Researcher: The target is a bacterial macro domain-containing protein, and the binder is a 67-residue minibinder.
Target sequence: MIALSEGSLLVAPVEALVNAVNTEGVMGKGIALQFKQAFPQMFKDYQAACRIGSIQLGEVHVFDLGGLAGGPRWIINFPTKGYWKSKSKLESIQQGLDDLVRKVDELNIKSIAIPPLGCGLGGL
Starting binder sequence: MELTEEELKEKLKKAIEIAKKEGFKIKSKKAEEKYAEYIAAILLLKRLIRLAKKGKKIIFYPGFEEN

Predicted complex (target, then binder):
Amino acid sequence: MIALSEGSLLVAPVEALVNAVNTEGVMGKGIALQFKQAFPQMFKDYQAACRIGSIQLGEVHVFDLGGLAGGPRWIINFPTKGYWKSKSKLESIQQGLDDLVRKVDELNIKSIAIPPLGCGLGGL
Amino acid sequence: MELTEEELKEKLKKAIEIAKKEGFKIKSKKAEEKYAEYIAAILLLKRLIRLAKKGKKIIFYPGFEEN
């Protein structure tokens, strides 16, 4: 089942929330800033991962919120922009989407909220 | 609002038609970037359909852009 929503992704009634991030350790505007403000421990983990080079275009970063009652368990940070311009935006999105699908299967995620991830879907 | 698999396939078809149309207009870097956005939309829609066929619940939020 797929549903469209114009509300806040951060309050979606799902197991996993997807966030669009860069690889530089900054969540400074848009949806990423909202994620930083709502989940400061996730942001600290993302920032630490960036410092050691673990956040790369084409791979998602997964943070376990611990499964508190009534909330999501997972935050999946999807890199859509990087410091190094060695990959095209399209290549990065394709590889990241494949990794996202793998993580959904690996973690047995049954419900997920997804932002546009750098796509031109706003006109559709 | 819930979308059926058929409605998703129609959105995919529309995205493909737009990408073909934009591909014929590539004369600048800005036009190339717009084309790439619609190709990325095709890739995303295909993955959403795949996940939905596996019985996953997906809520898509089309109105937000990345930072």
Every verdict on binding here rests on a predicted score for the interface, and the structures are modelled too; nothing has been measured.

Researcher: The first round is L8→F/K11→M/I59→M. In the binder's first helix, L8 packs on the target's I2, and K11 only grazes L4 and L124. On the binder's strand, I59 packs on the target's P13 and V14 and pairs through its backbone with I112 and I114. Is binding lower or higher after these swaps?

Modeller: Neither; predicted binding is essentially the same, so the baseline stays. F8 still rests on the target's I2, M11 has no steady contact, and M59 keeps its backbone pairing while also reaching S5, A12 and A113. Trading one greasy side chain for another at 8 and 59 probably changes little.

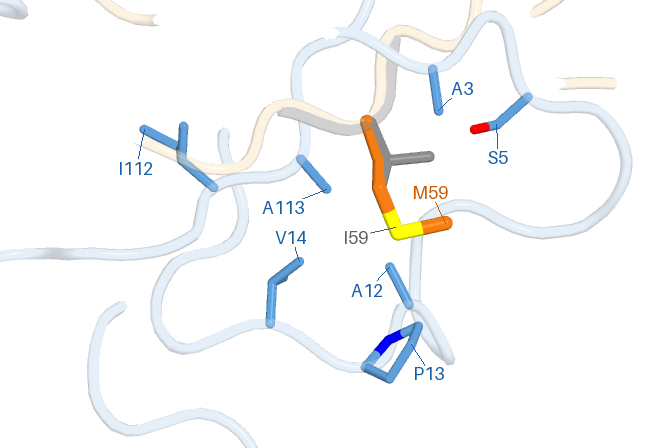
I59→M on the binder, old side chain gray and new one orange, beside the target's P13, V14 and A113 in blue. In every panel, a dashed line is a polar contact in that particular model; the text goes by what most predictions agree on, which may be fewer bonds.

Researcher: Next, L45→M/E66→T/N67→D. L45, in the second helix, packs on the target's L121. In the tail, E66's side chain hydrogen-bonds to the backbone of G118, while N67 packs on K29 and A32 and its backbone bonds to K81. What outcome for binding would you anticipate?

Modeller: Essentially no change is predicted, and the baseline stays. M45 shifts to the target's L124, T66 trades its hydrogen bond for packing on A20, and D67's side chain bonds to the backbone of G28. The losses and gains may roughly cancel.

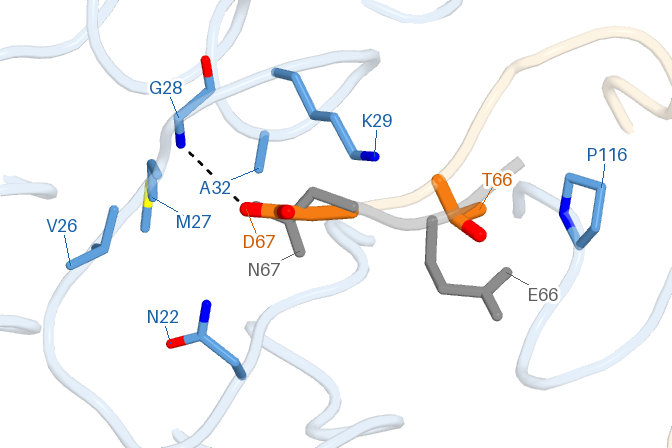
E66→T and N67→D in the binder's tail, near the target's G28, K29 and A32.

Researcher: Now A36→I/L43→M/F64→L. A36 and L43 lie on the second helix; A36 barely meets the target's L90, and L43 packs on Q94. F64, in the tail, packs on I31. Does this variant still hold onto the target as well as before?

Modeller: Yes, and even better, by prediction. All three swaps enter the baseline. I36 now packs on the target's L90, M43 covers L90, I93 and Q94, and L64 touches I31, P115 and P116. More greasy contact is the likely reason, though the three can't be ranked against each other.

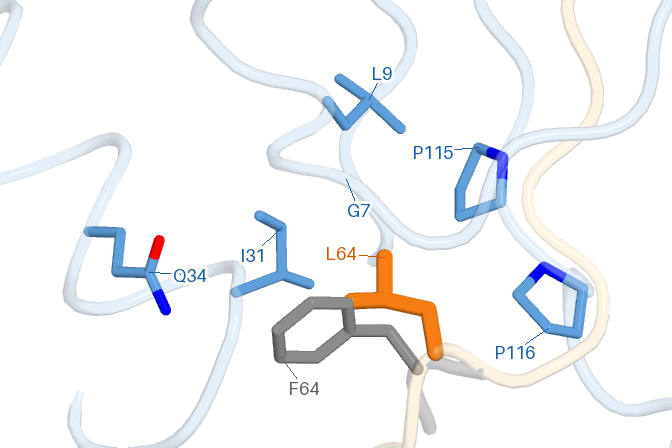
F64→L on the binder, beside the target's I31, P115 and P116.

Researcher: The next round is K11→D/I36→A/P62→V. K11's side chain now hydrogen-bonds to the backbone of the target's L124, I36 packs on L90, and P62, just after the strand, packs on L4. Help me understand the effect on how well the binder recognises the target.

Modeller: Recognition suffers badly in the prediction, and the baseline stays. The model no longer settles on a credible docked arrangement, so there are no new contacts to read. I36→A only restores the starting residue, which makes it a weaker suspect, but nothing separates K11→D from P62→V.

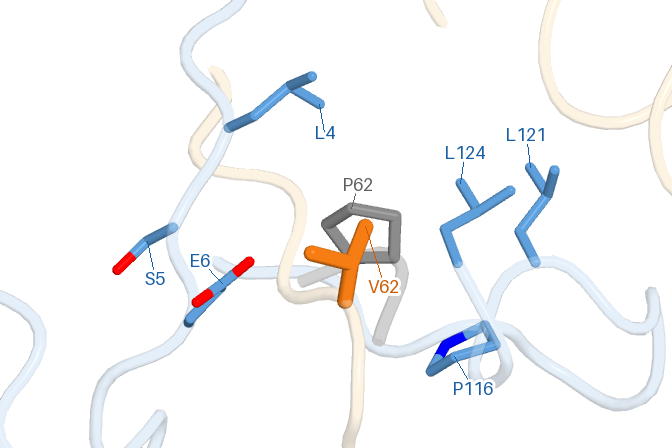
P62→V on the binder, beside the target's L4, L121 and L124.

Researcher: Then I36→E/L45→V/L51→K, all on the second helix. I36 packs on the target's L90, L45 on L121, and L51 on V101 and V104. Is this variant predicted to bind more strongly?

Modeller: No, it appears to bind far more weakly, and again no dependable docked model comes out. The baseline stays. Two of the swaps put charge where the binder met greasy target residues, a plausible cause, though the round doesn't say which swap matters most.

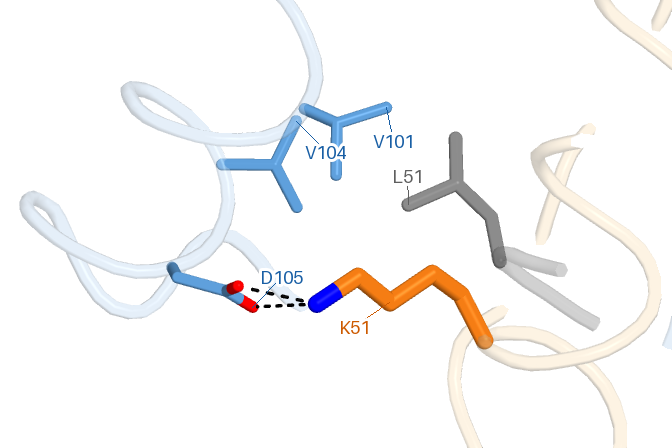
L51→K on the binder, beside the target's V101, V104 and D105.

Researcher: Consider I39→K/F60→K/N67→D. I39, on the second helix, packs on the target's L90. F60, on the strand, pairs through its backbone with A3 and S5, and its ring packs on L4, I114, P115, P116 and L121. N67 packs on K29 and bonds to K29 and K81. Is binding preserved, improved or reduced?

Modeller: Reduced, by prediction; the baseline stays. K39 still lies against the target's L90. K60 keeps the backbone pairing but loses P115, P116 and L121, gaining a hydrogen bond to the backbone of L124. D67 finds M27 and G28. Lysine is a poor stand-in for a greasy ring, so F60→K is a fair suspect, though not isolated.

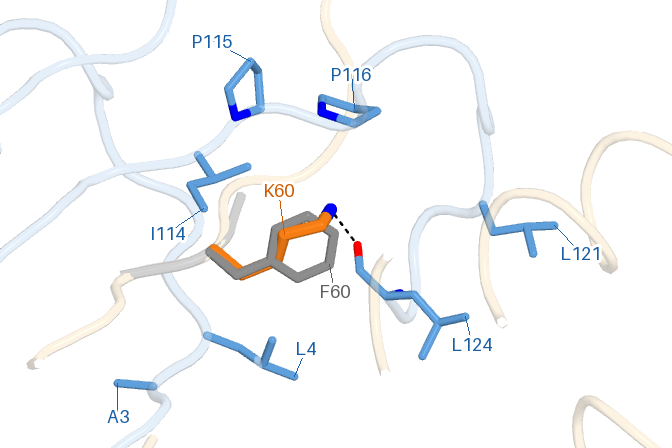
F60→K on the binder, beside the target's L4, P115, P116 and L121.

Researcher: Next is K11→N/M43→S. K11 hydrogen-bonds to the backbone of the target's L124, and M43 packs on L90, I93 and Q94. Is predicted binding lower or higher?

Modeller: Neither; it comes out essentially the same, and the baseline stays. N11 only brushes the target's L124, while S43 swaps its packing for a hydrogen bond to Q94. That polar contact may compensate for some of the lost greasy surface.

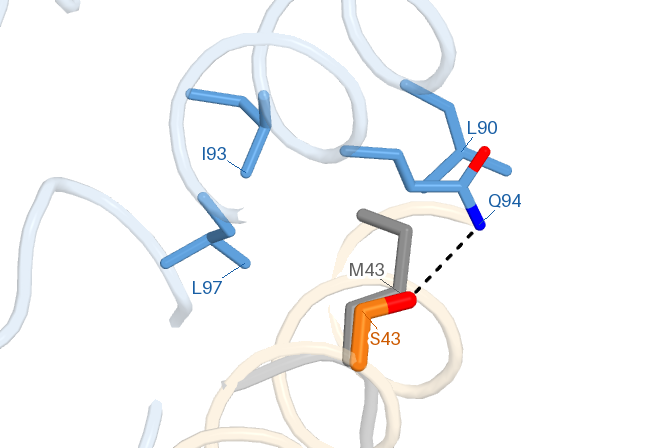
M43→S on the binder, beside the target's L90, I93 and Q94.

Researcher: Now L3→V/A41→G. L3, near the start of the chain, pairs through its backbone with the target's I2 and packs on L4. A41, on the second helix, packs on C119 and L121. What outcome would you anticipate?

Modeller: An improvement is predicted, and both swaps join the baseline. V3 keeps its pairing and packs on the target's I2 as well as L4; G41 merely skims C119 and L121. V3's added contact fits the gain, but the contacts don't show what G41 contributes.

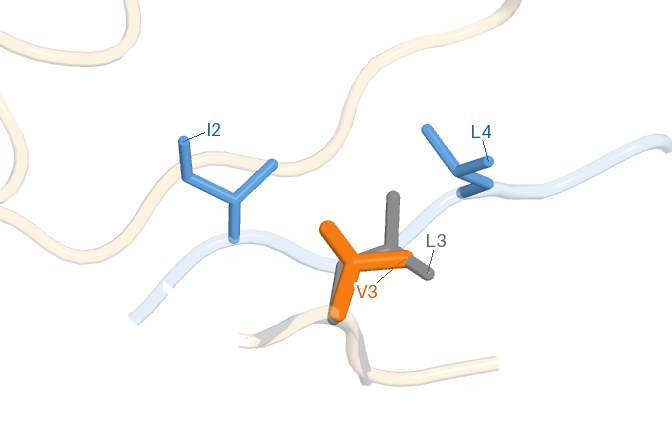
L3→V on the binder, beside the target's I2 and L4.

Researcher: The next round is A15→R/I36→V/M43→A. A15, in the first helix, has no steady contact. I36 packs on the target's K89 and L90, and M43 on L90 and Q94. Does the variant hold on as well as before?

Modeller: Yes, just as well, by prediction, so the baseline stays. R15 packs on the target's L121, whereas V36 and A43, both smaller, make only glancing contact. The gain at 15 may offset the thinning at 36 and 43.

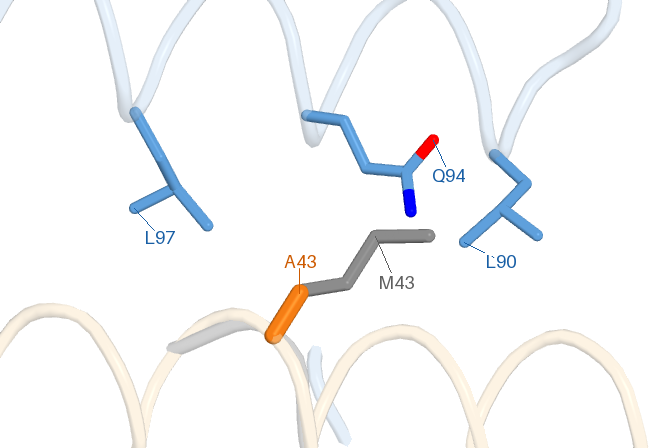
M43→A on the binder, beside the target's L90, Q94 and L97.

Researcher: Then L44→Q/F60→G. L44, on the second helix, packs on the target's L97 and P116. F60 pairs with A3 and S5 and packs on L4, I114, P115 and P116. What is the effect on recognition?

Modeller: Recognition is predicted to suffer, and the baseline stays. Q44 packs on the target's L97 and L117 and hydrogen-bonds to the backbone of P115 and L117, yet that doesn't rescue the design. G60 keeps only the backbone pairing. Glycine has no side chain to fill the ring's place, a likely part of the loss.

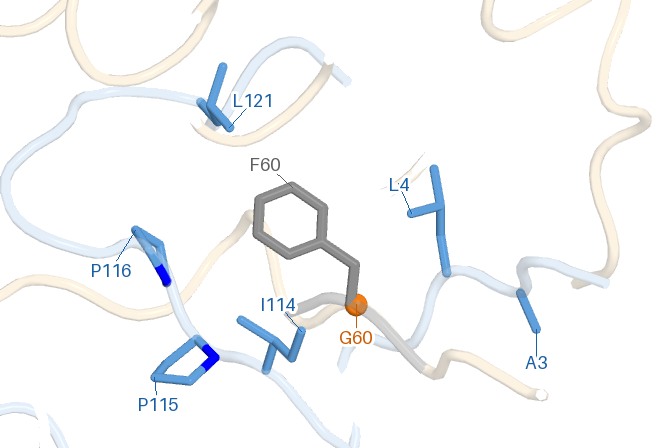
F60→G on the binder, beside the target's L4, I114, P115 and P116.

Researcher: Next, L48→I/G63→N. L48, on the second helix, only grazes the target's I2 and I114, and G63, in the tail, has no steady contact. Is the variant predicted to bind more strongly?

Modeller: Yes, it appears to bind more strongly, and both swaps enter the baseline. I48 packs on the target's I2, and N63 hydrogen-bonds to E6. A polar side chain where there was none offers E6 a partner, though the round doesn't separate the two swaps.

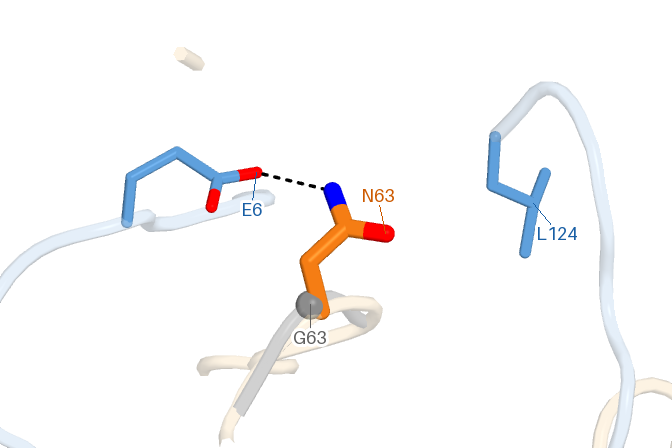
G63→N on the binder, beside the target's E6 and L124.

Researcher: Consider Y38→P/R50→Y/I59→M. On the second helix, Y38 barely reaches the target's G120, and R50 barely reaches D98 and V101. I59 packs on P13 and V14 and pairs with I112 and I114. Is binding preserved, improved or reduced?

Modeller: Reduced, by prediction; the baseline stays. P38 touches nothing steadily, Y50 packs on the target's V101, and M59 keeps its pairing and adds A12 and A113. Elsewhere, the binder's K54 loses its salt bridge to the target's D105. Proline tends to disrupt a helix, which may explain the drop, but it wasn't tried alone.

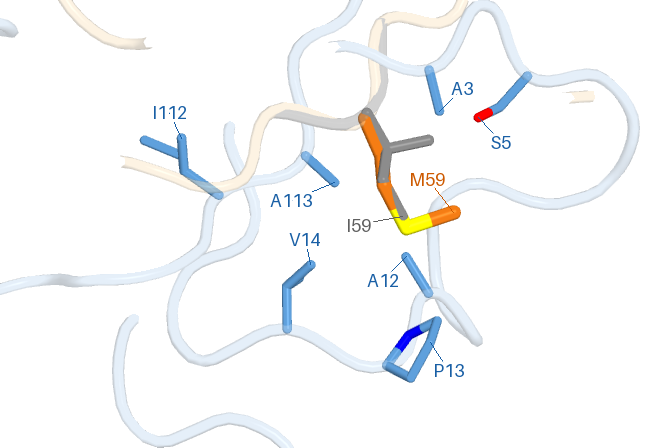
I59→M on the binder, beside the target's A12, P13, V14 and A113.

Researcher: Now E37→K/I58→V. E37, on the second helix, pairs through its backbone with the target's G120. I58, on the strand, pairs with M1 and A3 and packs on I114. Is predicted binding lower or higher?

Modeller: Neither; essentially the same, and the baseline stays. K37 and V58 both keep their backbone pairing, and V58 packs on the target's I112 as well as I114. Bonds made by the backbone can survive a change of side chain, which fits the flat result.

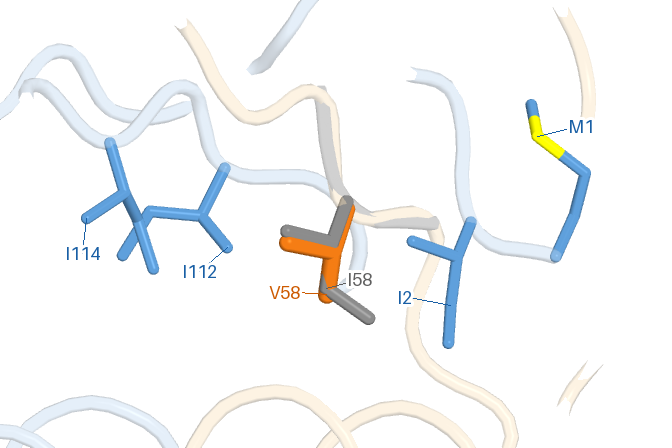
I58→V on the binder, beside the target's M1, I112 and I114.

Researcher: The next round is G41→Y/L44→M/A52→W, all on the second helix. G41 skims the target's C119 and L121, L44 packs on L97, P116 and C119, and A52 packs on I2. What would you anticipate?

Modeller: A decline is predicted, and the baseline stays. Y41 packs on the target's C119 and L124, M44 adds L117, and W52 adds M1. Yet the binder's E37 loses its pairing with G120, and K56 loses its own with M1. Two large aromatic side chains may be crowding a close fit.

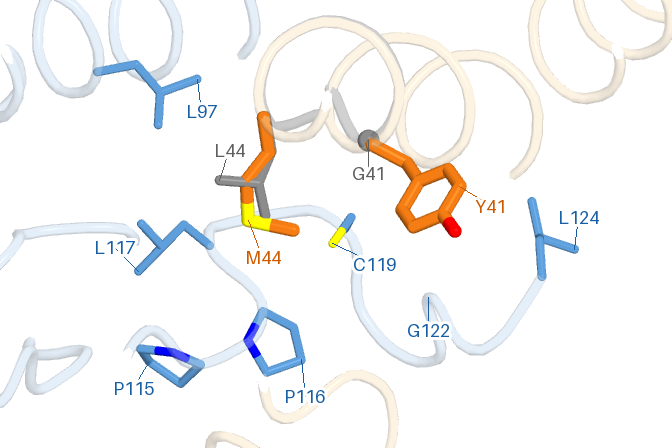
G41→Y and L44→M on the binder, beside the target's L97, P116, C119 and L124.

Researcher: Then K11→M/A15→Q/N67→D. K11 packs on the target's L124, and A15 has no steady contact. N67's side chain hydrogen-bonds to the backbone of A20 and packs on K81. Does the variant hold on as well as before?

Modeller: Yes, and even better, by prediction; all three swaps join the baseline. M11 packs on the target's L4 and L124. Q15's side chain hydrogen-bonds to the backbone of G120 and G122. D67 bonds to the backbone of G28 and sits against K29, where opposite charges should suit each other. Credit belongs to the set.

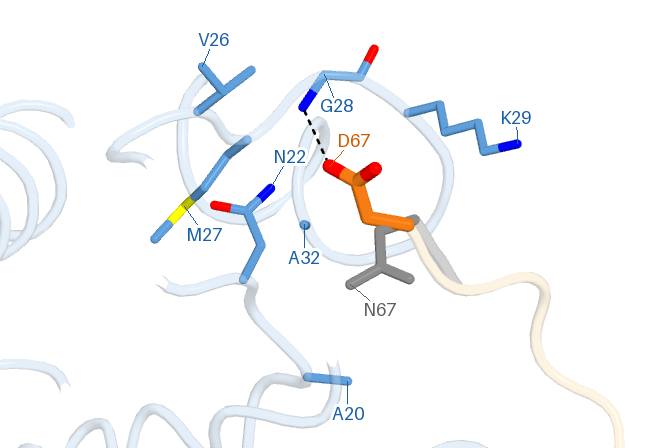
N67→D on the binder, beside the target's A20, G28 and K29.

Researcher: Next, E37→K/I58→V/E66→D. E37 pairs with the target's G120, and I58 with M1 and A3. E66 packs on A20, P116 and L117 and hydrogen-bonds to the backbone of L117 and G118. What happens to recognition?

Modeller: Recognition is predicted to suffer, and the baseline stays. K37 and V58 keep their pairing, but D66 only grazes the target's A20, I31 and G118. The first two swaps made no difference together earlier, so E66→D draws suspicion: aspartate is shorter than glutamate.

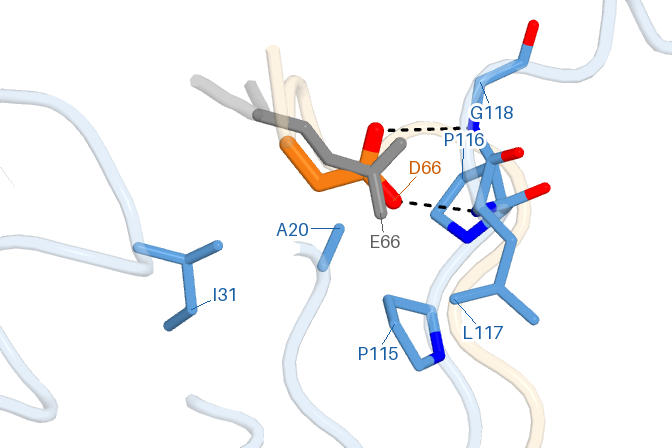
E66→D on the binder, beside the target's A20, P116, L117 and G118.

Researcher: Now Y38→T/I58→V/E66→D. Y38 packs on the target's G120; I58 and E66 hold the same contacts as in the previous round. Is this variant predicted to bind more strongly?

Modeller: No, it appears to bind more weakly, and the baseline stays. T38 barely meets the target's G120, and V58 keeps its pairing. D66 retains its bond to the backbone of G118 but loses L117 and its packing. The shorter acid is again a suspect, alongside the smaller residue at 38.

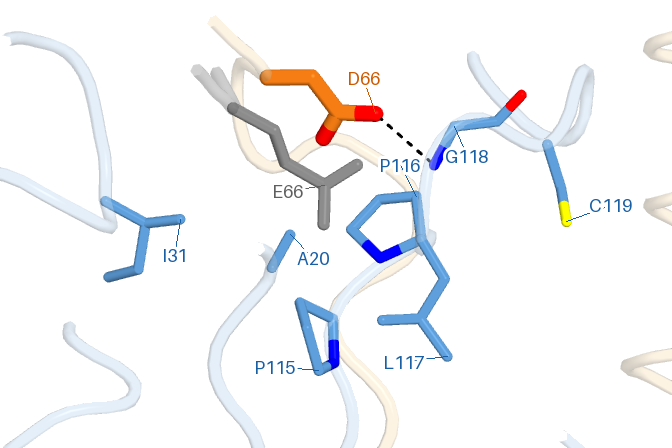
E66→D on the binder, beside the target's P116, L117 and G118.

Researcher: Which design comes out on top?

Modeller: The baseline set by K11→M/A15→Q/N67→D, which also carries A36→I, L43→M, F64→L, L3→V, A41→G, L48→I and G63→N. It is predicted to bind far better than the start.
Best design sequence: MEVTEEELKEMLKKQIEIAKKEGFKIKSKKAEEKYIEYIAGIMLLKRIIRLAKKGKKIIFYPNLEED

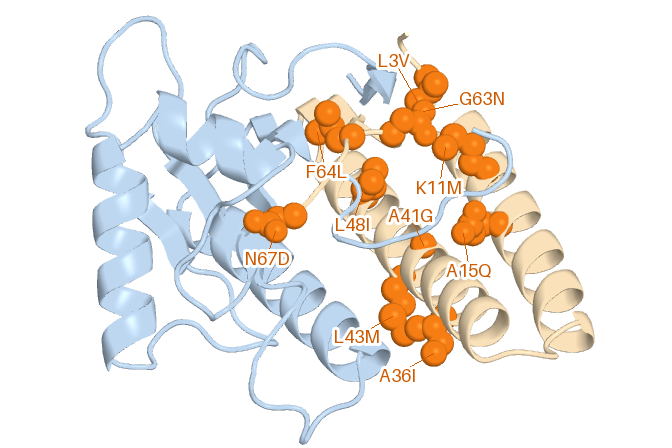
The whole modelled complex, target pale blue and binder pale orange, with the side chains that differ from the start as orange spheres.

Researcher: So what does this target want from a binder?

Modeller: The predictions favor a strand, binder residues 57 to 61, that pairs with the target's edge through its backbone. Within it, position 60 wants a large greasy ring: lysine and glycine each featured in a weaker round, though never alone. Position 58 seems to accept isoleucine or valine.

The second helix wants greasy side chains at 36, 44, 45 and 51, facing the target's L90, L97, L121, V101 and V104. Keep charge away from 36 and 51. Position 43 is more forgiving, since serine and alanine both passed in mixed rounds. Small residues look safer at 41 and 52, and proline at 38 is a risk. R47 and K54 form salt bridges with the target's D98 and D105; neither was swapped, so their worth is untested.

On the first helix, methionine at 11 and glutamine at 15 suit the target's L124 and its glycine-rich loop, while aspartate at 11 remains suspect. In the tail, the predictions favor asparagine at 63, leucine at 64 and aspartate at 67. At 66, keep glutamate: aspartate appeared in two weaker rounds, although threonine passed in an early one.